# Shaping a minibinder for a helical face of ribosomal protein L9

How does a binder grip a helix whose oily patches lie among charged and polar side chains? Covering carbon is generally favorable, but covering a charge strips away its water, a cost that needs repaying. This is the problem posed by our site on 50S ribosomal protein L9 from Buchnera aphidicola.

The target sequence: MKIILLTKVKNLGNLGELVYVHSGYARNFLIPKGQAVLATKVNIDIVESKKIELTKKIANKFKKAQDRAYNIQLLEGKIIISSKSGEEGKLFGSVNARDIANKITSLGVTVNKNEIRLPNGVLRSLGTHIVKFNPHHEVSIDITINVIAES

The starting minibinder, 92 residues long: SDEDEEDEEEFKKMSPLDKVEEAIKLFREILKLSAKIRKLKASEDADEEELEALIAKRDKLKAKRKRLYDVAFKLFDKLELGDDDDDDDKKQ

The binder lays its second and third helices along the target, from around target I52 and K56, past F62 and Q66, to Y70 and E76. All structures here, and all judgments of whether binding rises, falls or holds, are computed rather than measured.

## 1. Helix 2 and the tail

Is binding impaired by I24→L/F27→V/S34→A/D87→S? Yes, it is predicted to be. In the starting design, binder I24 rests on target F62 and binder F27 on target Q66, while the other two positions contribute little contact. Valine may be too short to replace the ring, but the variant cannot be placed reliably, so that remains a guess.

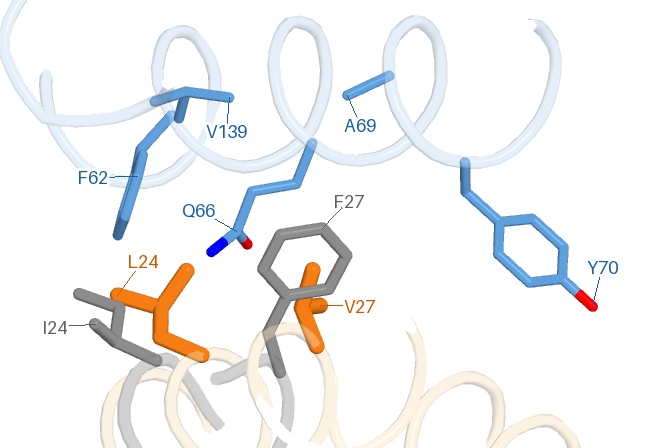
Binder swaps I24→L/F27→V near target F62, Q66 and Y70, with old side chains gray, new ones orange and target residues blue. Dashes in these pictures mark polar contacts in a single prediction; only those that persist from model to model count as bonds in the text.

## 2. An amide at position 80

What is your verdict on E80→Q: a help, a hindrance, or neither? Neither, really, by prediction. Binder E80 forms a salt bridge with target K56 but sits near the negative target E53. Neutralizing it could remove an attraction and a repulsion together, though the new pose is too uncertain to confirm this. We keep the starting design.

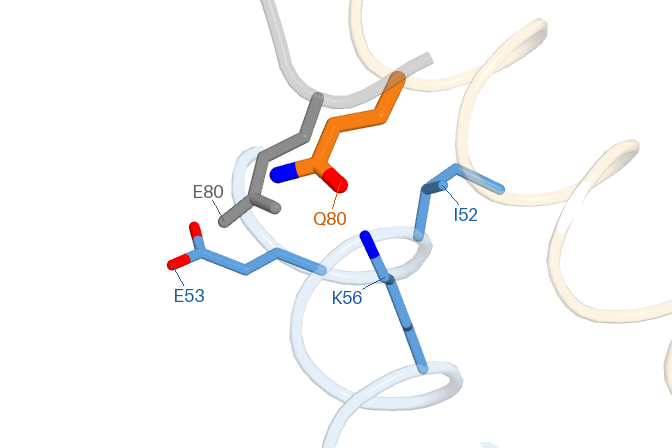
Binder swap E80→Q beside target I52, E53 and K56.

## 3. Redistributing aromatic rings

Does I24→F/S34→Y/F76→S/K91→W strengthen or weaken the complex? It weakens the modelled complex. Binder F76 originally covers target T55 and K56, which little serine could hardly do. The rings added on helix 2 and the tail may have costs of their own, and there is no dependable pose to tell us.

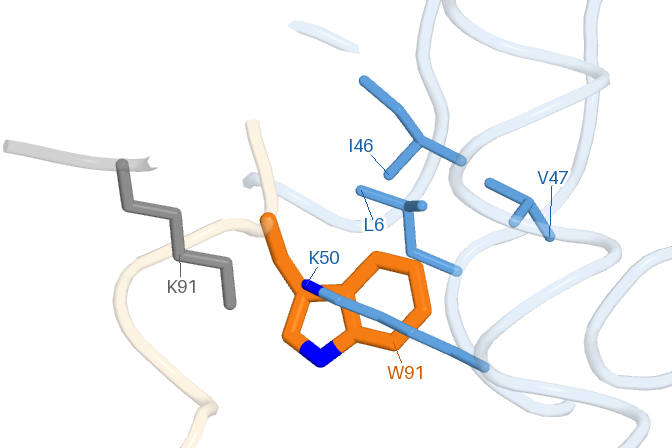
Binder swap K91→W, laid onto the earlier pose, near target L6, I46, V47 and K50.

## 4. Helix 3 and the tail

Is the Y69→H/L79→R/E80→D/D87→G variant a weaker or stronger partner? Weaker, the prediction suggests. Binder Y69 normally lies against target K63 and hydrogen-bonds to target Q66, while binder L79 meets target I52. Histidine and arginine plausibly suit that packing less well, although where they settle is unresolved.

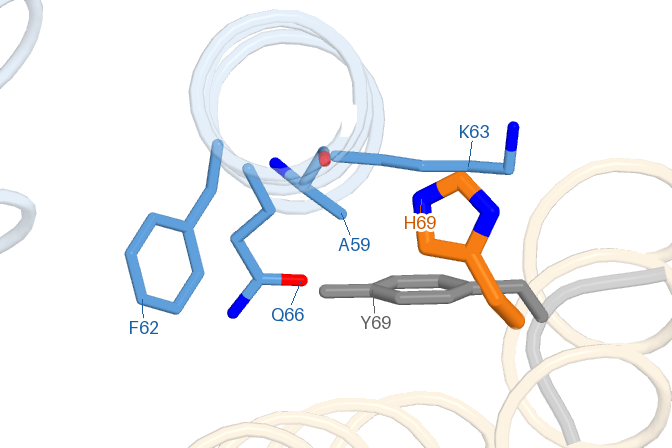
Binder swap Y69→H, overlaid on the earlier pose, with target A59, F62, K63 and Q66.

## 5. Rings in place of charges

How does R65→Y/E80→F change affinity? It lowers the expected affinity. Binder R65 pairs with target D67 and hydrogen-bonds to target Q66, and binder E80 pairs with target K56. No trustworthy pose emerges, but neutral rings cannot keep either salt bridge, which may explain the decline.

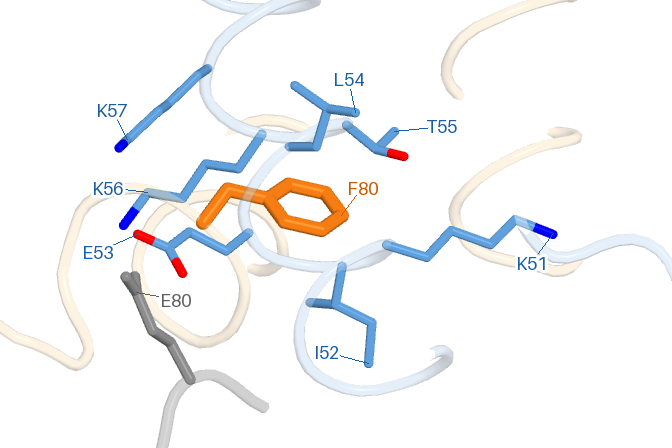
Binder swap E80→F, set on the earlier pose, beside target K51 through K57.

## 6. Positions 27 and 58

Would F27→L/R58→N make this binder worse or better? Worse, as computed. Binder F27 leans on target Q66, and binder R58 grazes target Y70. Both replacements are smaller and might leave those surfaces uncovered, but the variant's placement is uncertain and neither swap is tested alone.

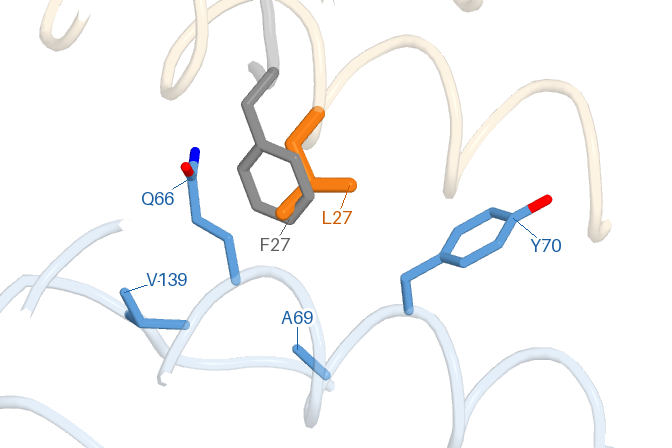
Binder swap F27→L near target Q66, A69, Y70 and V139.

## 7. Opposite ends of the interface

Does binding suffer with S34→I/D77→E? No, it is predicted to be preserved. Isoleucine settles against target Y70 and Q73, which serine only brushes, while binder E77 gives up the aspartate's salt bridge to target K56. Gain and loss may cancel, and neither swap is carried forward.

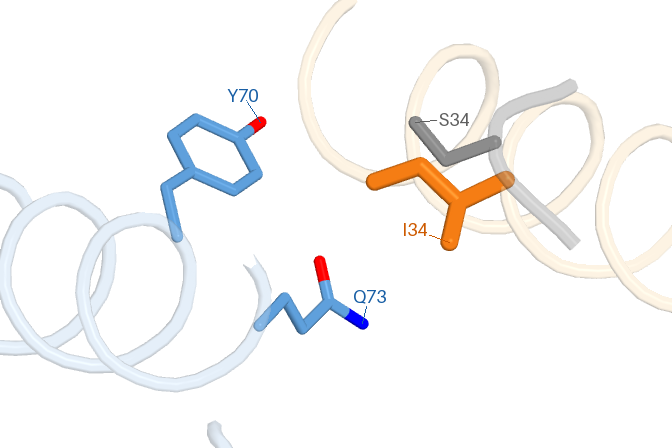
Binder swap S34→I beside target Y70 and Q73.

## 8. Two phenylalanines

Is F27→Q/F76→W a help, a hindrance, or neither? A hindrance to predicted binding. Glutamine puts a flexible polar group where a ring meets target Q66, and tryptophan adds bulk where the binder meets target T55 and K56. Either could disturb the fit; with no reliable structure, we cannot choose between them.

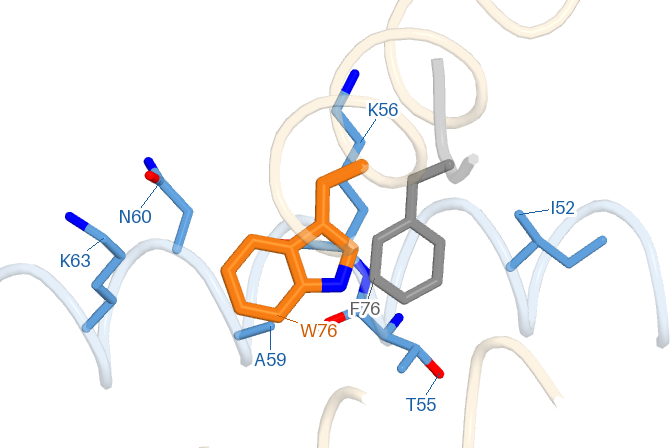
Binder swap F76→W, laid onto the earlier pose, near target I52, T55, K56 and A59.

## 9. Adding positive charge

Does I30→R/E80→K tighten or loosen the complex? It is predicted to loosen it. Binder I30 offers target Y70 a nonpolar surface, and binder E80 offers target K56 an opposite charge. Arginine may be costly to bury and lysine may repel target K56, though the new geometry is unclear.

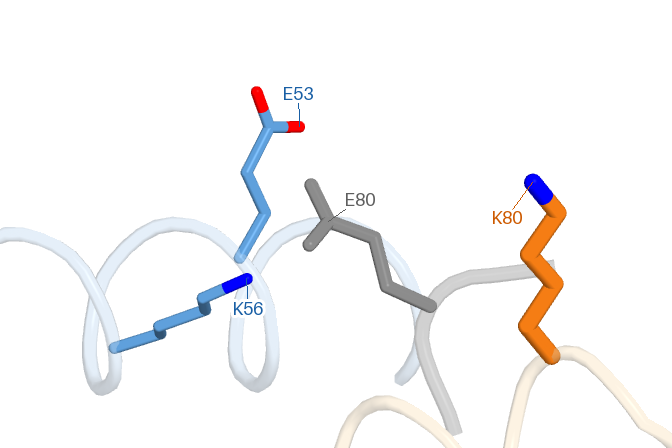
Binder swap E80→K, overlaid on the earlier pose, with target E53 and K56.

## 10. Both helices and the tail

Does R28→K/S34→N/F73→H/D84→E give a weaker or stronger partner? Weaker, it appears from the calculation. Of these binder residues, only F73 is well engaged, lying across target K56, A59, N60 and K63. That makes the more polar histidine our natural suspect, without a convincing pose to check. The starting design is still the running best.

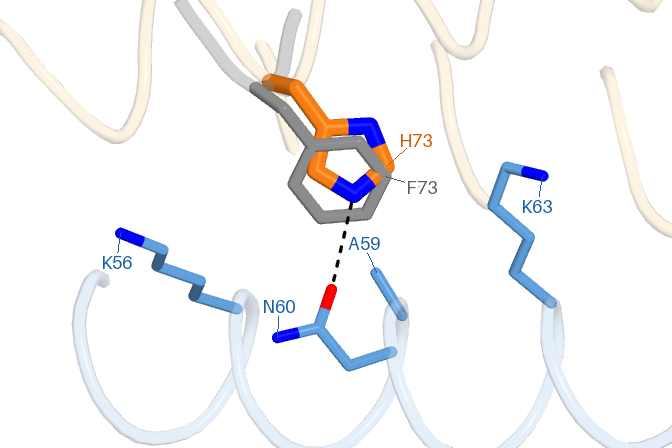
Binder swap F73→H among target K56, A59, N60 and K63.

## 11. Alanine at position 62

What does K62→A do to affinity? It raises predicted affinity greatly. The binder's lysine lies against target Y70 and hydrogen-bonds to it, whereas alanine scarcely reaches it. Meanwhile, binder S34 gains a hydrogen bond to target Q73.

How can less contact be better? Perhaps confining a flexible, charged side chain beside the ring costs more than its hydrogen bond returns. This variant becomes the running best.

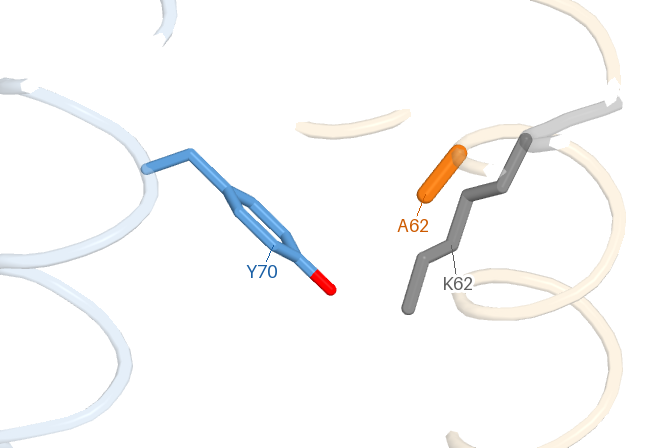
Binder swap K62→A beside target Y70.

## 12. Positions 34 and 73

Would S34→T/F73→L make binding worse or better? Far worse, in the model. Threonine loses the hydrogen bond to target Q73. Leucine keeps hold of target N60 but lets go of K56, A59 and K63, and binder L31 also leaves target I141. A broad ring seems suited to spanning neighboring helical turns, though the two swaps cannot be separated. Both are discarded.

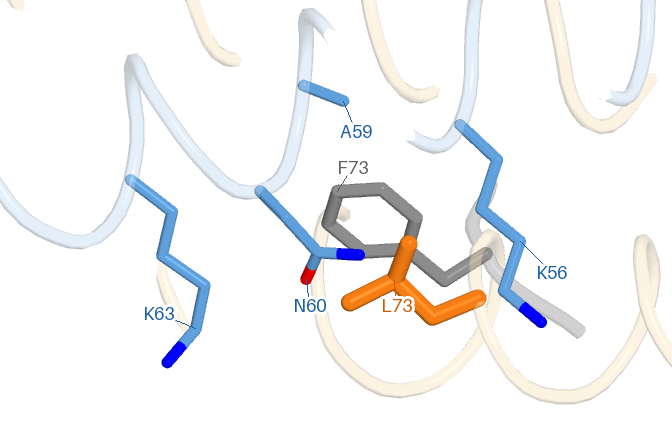
Binder swap F73→L among target K56, A59, N60 and K63.

## 13. An acid and a ring

Is binding impaired by I24→E/A62→F? Not at all; it is predicted to be greatly enhanced. The binder's new F62 rests against target Y70, and binder E24 still meets the target's own F62. Elsewhere, binder R28 gains a salt bridge to target E138 and binder R38 reaches target D142 and T144, while binder L31 loses target I141.

Phenylalanine plausibly restores packing on the tyrosine without lysine's charge, but the credit belongs to the pair. Both enter the running best.

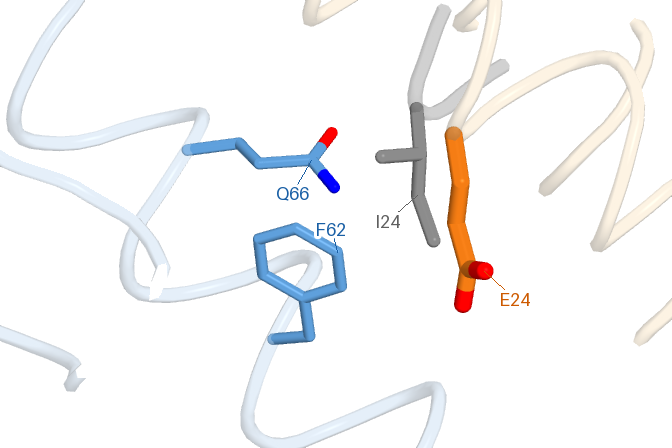
Binder swap I24→E near target F62 and Q66.

## 14. The hydroxyl at position 69

How would you judge Y69→F: help, hindrance, or neither? A hindrance, by prediction. The ring still lies on target K63 and Q66, but the hydrogen bond to Q66 goes with the hydroxyl. Binder R65 also loses its hydrogen bond to the backbone of target K63. In this setting nothing seems to repay those losses, so the running best keeps tyrosine.

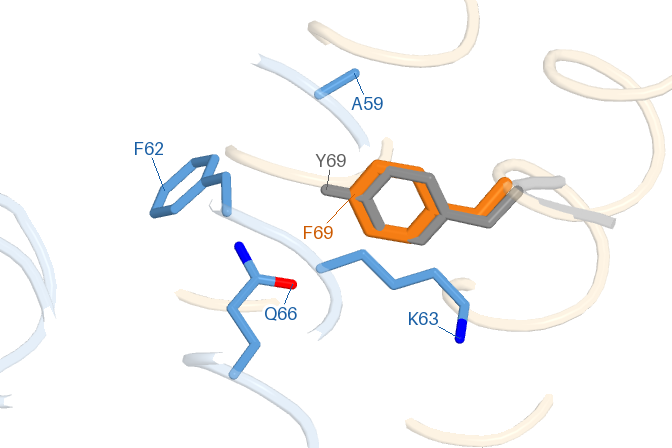
Binder swap Y69→F with target A59, F62, K63 and Q66.

## 15. Along the length of the interface

Does E24→G/S34→F/Y69→F/E80→A strengthen or weaken the complex? It strengthens the computed complex. Binder F34 trades serine's hydrogen bond for packing across target Y70, Q73 and L74. Binder A80 gives up both the attraction to target K56 and the repulsion from target E53, instead touching target I52 and hydrogen-bonding through its backbone to target S49.

Glycine largely withdraws from target F62, which binder V20 and F69 now contact. Binder F69 again lacks the bond to target Q66, and binder R28 loses its salt bridge, so the new packing presumably outweighs these costs. A swap that hurts alone can belong to a favorable combination, and all four pass into the running best.

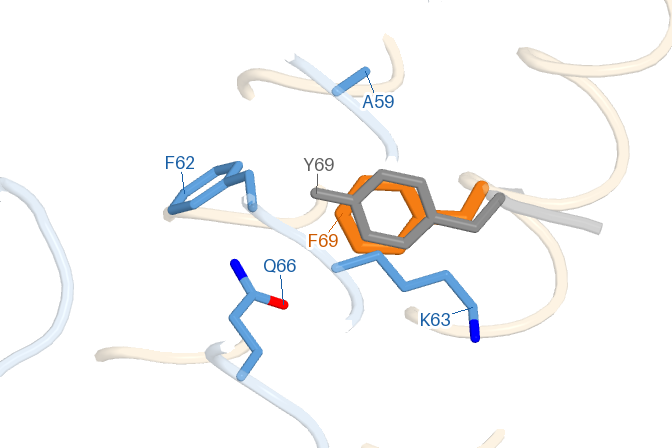
Binder swap Y69→F in this variant, beside target A59, F62, K63 and Q66.

## 16. Positions 65 and 81

Is the R65→L/L81→E variant a weaker or stronger partner? Apparently neither, as modelled. Leucine forfeits arginine's salt bridge to target D67 and hydrogen bond to target Q66, but also removes a positive charge near target K63. That relief may offset the losses. Binder position 81 makes no lasting contact either way, and the running best stands.

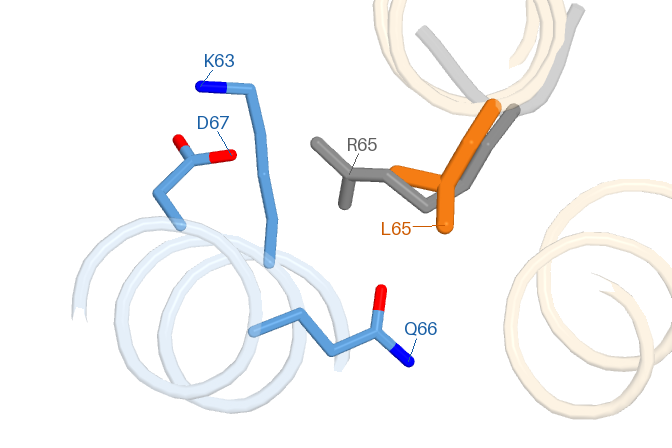
Binder swap R65→L near target K63, Q66 and D67.

## 17. Three rings and an alanine

How does F34→I/F62→K/F76→L/A80→E change affinity? It probably lowers it, the calculation says. Binder I34 holds target Y70 but loses Q73 and L74. Lysine returns beside target Y70 and glutamate beside target E53 and K56, while binder L76 keeps the ring's partners. Thinner packing and awkwardly placed charges may outweigh the restored polar bonds. None of these swaps is kept.

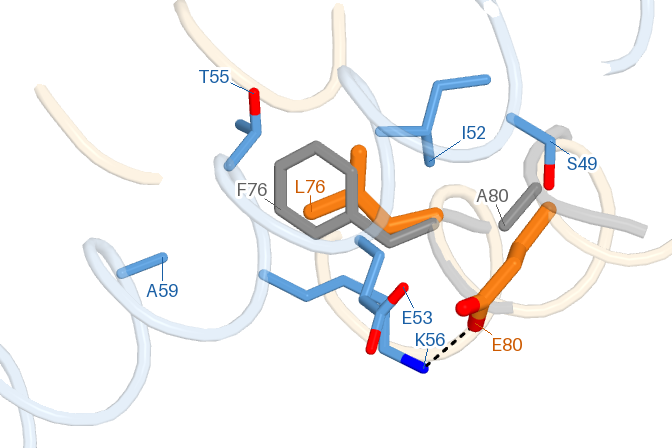
Binder swaps F76→L/A80→E near target S49, I52, E53, T55 and K56.

## 18. Leucine at position 76

Would F76→L alone make the binder worse or better? Neither, by prediction. Leucine covers target I52, T55 and K56 as phenylalanine does, although binder F73 slips off target K56. A sizeable nonpolar side chain seems sufficient here, which points toward the other swaps as the source of the previous variant's decline. The running best retains F76.

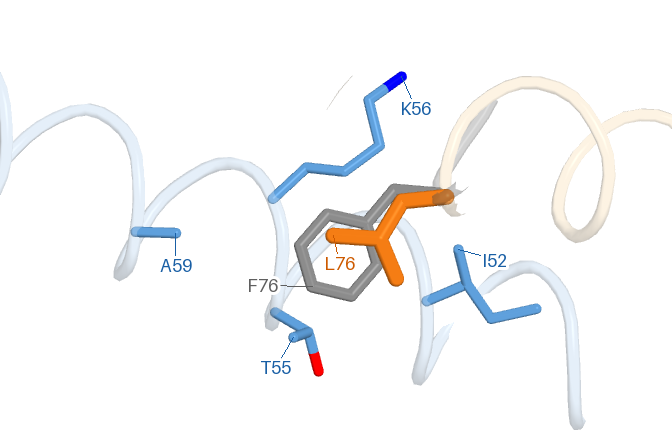
Binder swap F76→L beside target I52, T55, K56 and A59.

## What does this target want?

The best design overall is variant 15, predicted to bind far better than the start and differing from it by I24→G/S34→F/K62→F/Y69→F/E80→A.

Its sequence: SDEDEEDEEEFKKMSPLDKVEEAGKLFREILKLFAKIRKLKASEDADEEELEALIAKRDKLFAKRKRLFDVAFKLFDKLALGDDDDDDDKKQ

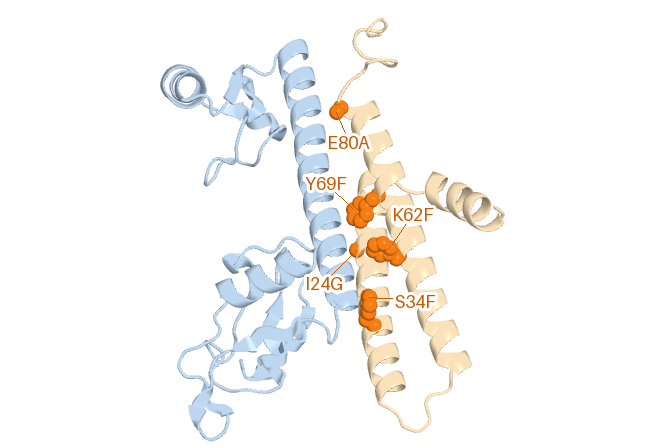
The whole final complex, with the target pale blue, the binder pale orange and side chains that differ from the start as orange spheres.

The predictions favor nonpolar company for target Y70, supplied by binder I30, F34 and F62. The clearest lesson is to avoid lysine at binder position 62, despite its hydrogen bond. Along the middle of the target helix, they favor phenylalanine at binder positions 27 and 73: every variant replacing either fares worse, though always with other swaps present. Binder position 69 suits a ring against target K63 and Q66, with tyrosine preferred in the only direct comparison.

Near target I52, the predictions accept phenylalanine or leucine at binder position 76, alongside L79. Small residues at binder positions 24 and 80 work as part of a combination. Binder R38, R65 and D77 pair with target E76, D67 and K56 respectively, although the latter two salt bridges appear dispensable. Overall, the predictions favor covering this helix's rings and the carbon stems of its long side chains with broad nonpolar surfaces, and they warn against trading that packing for polar or charged groups.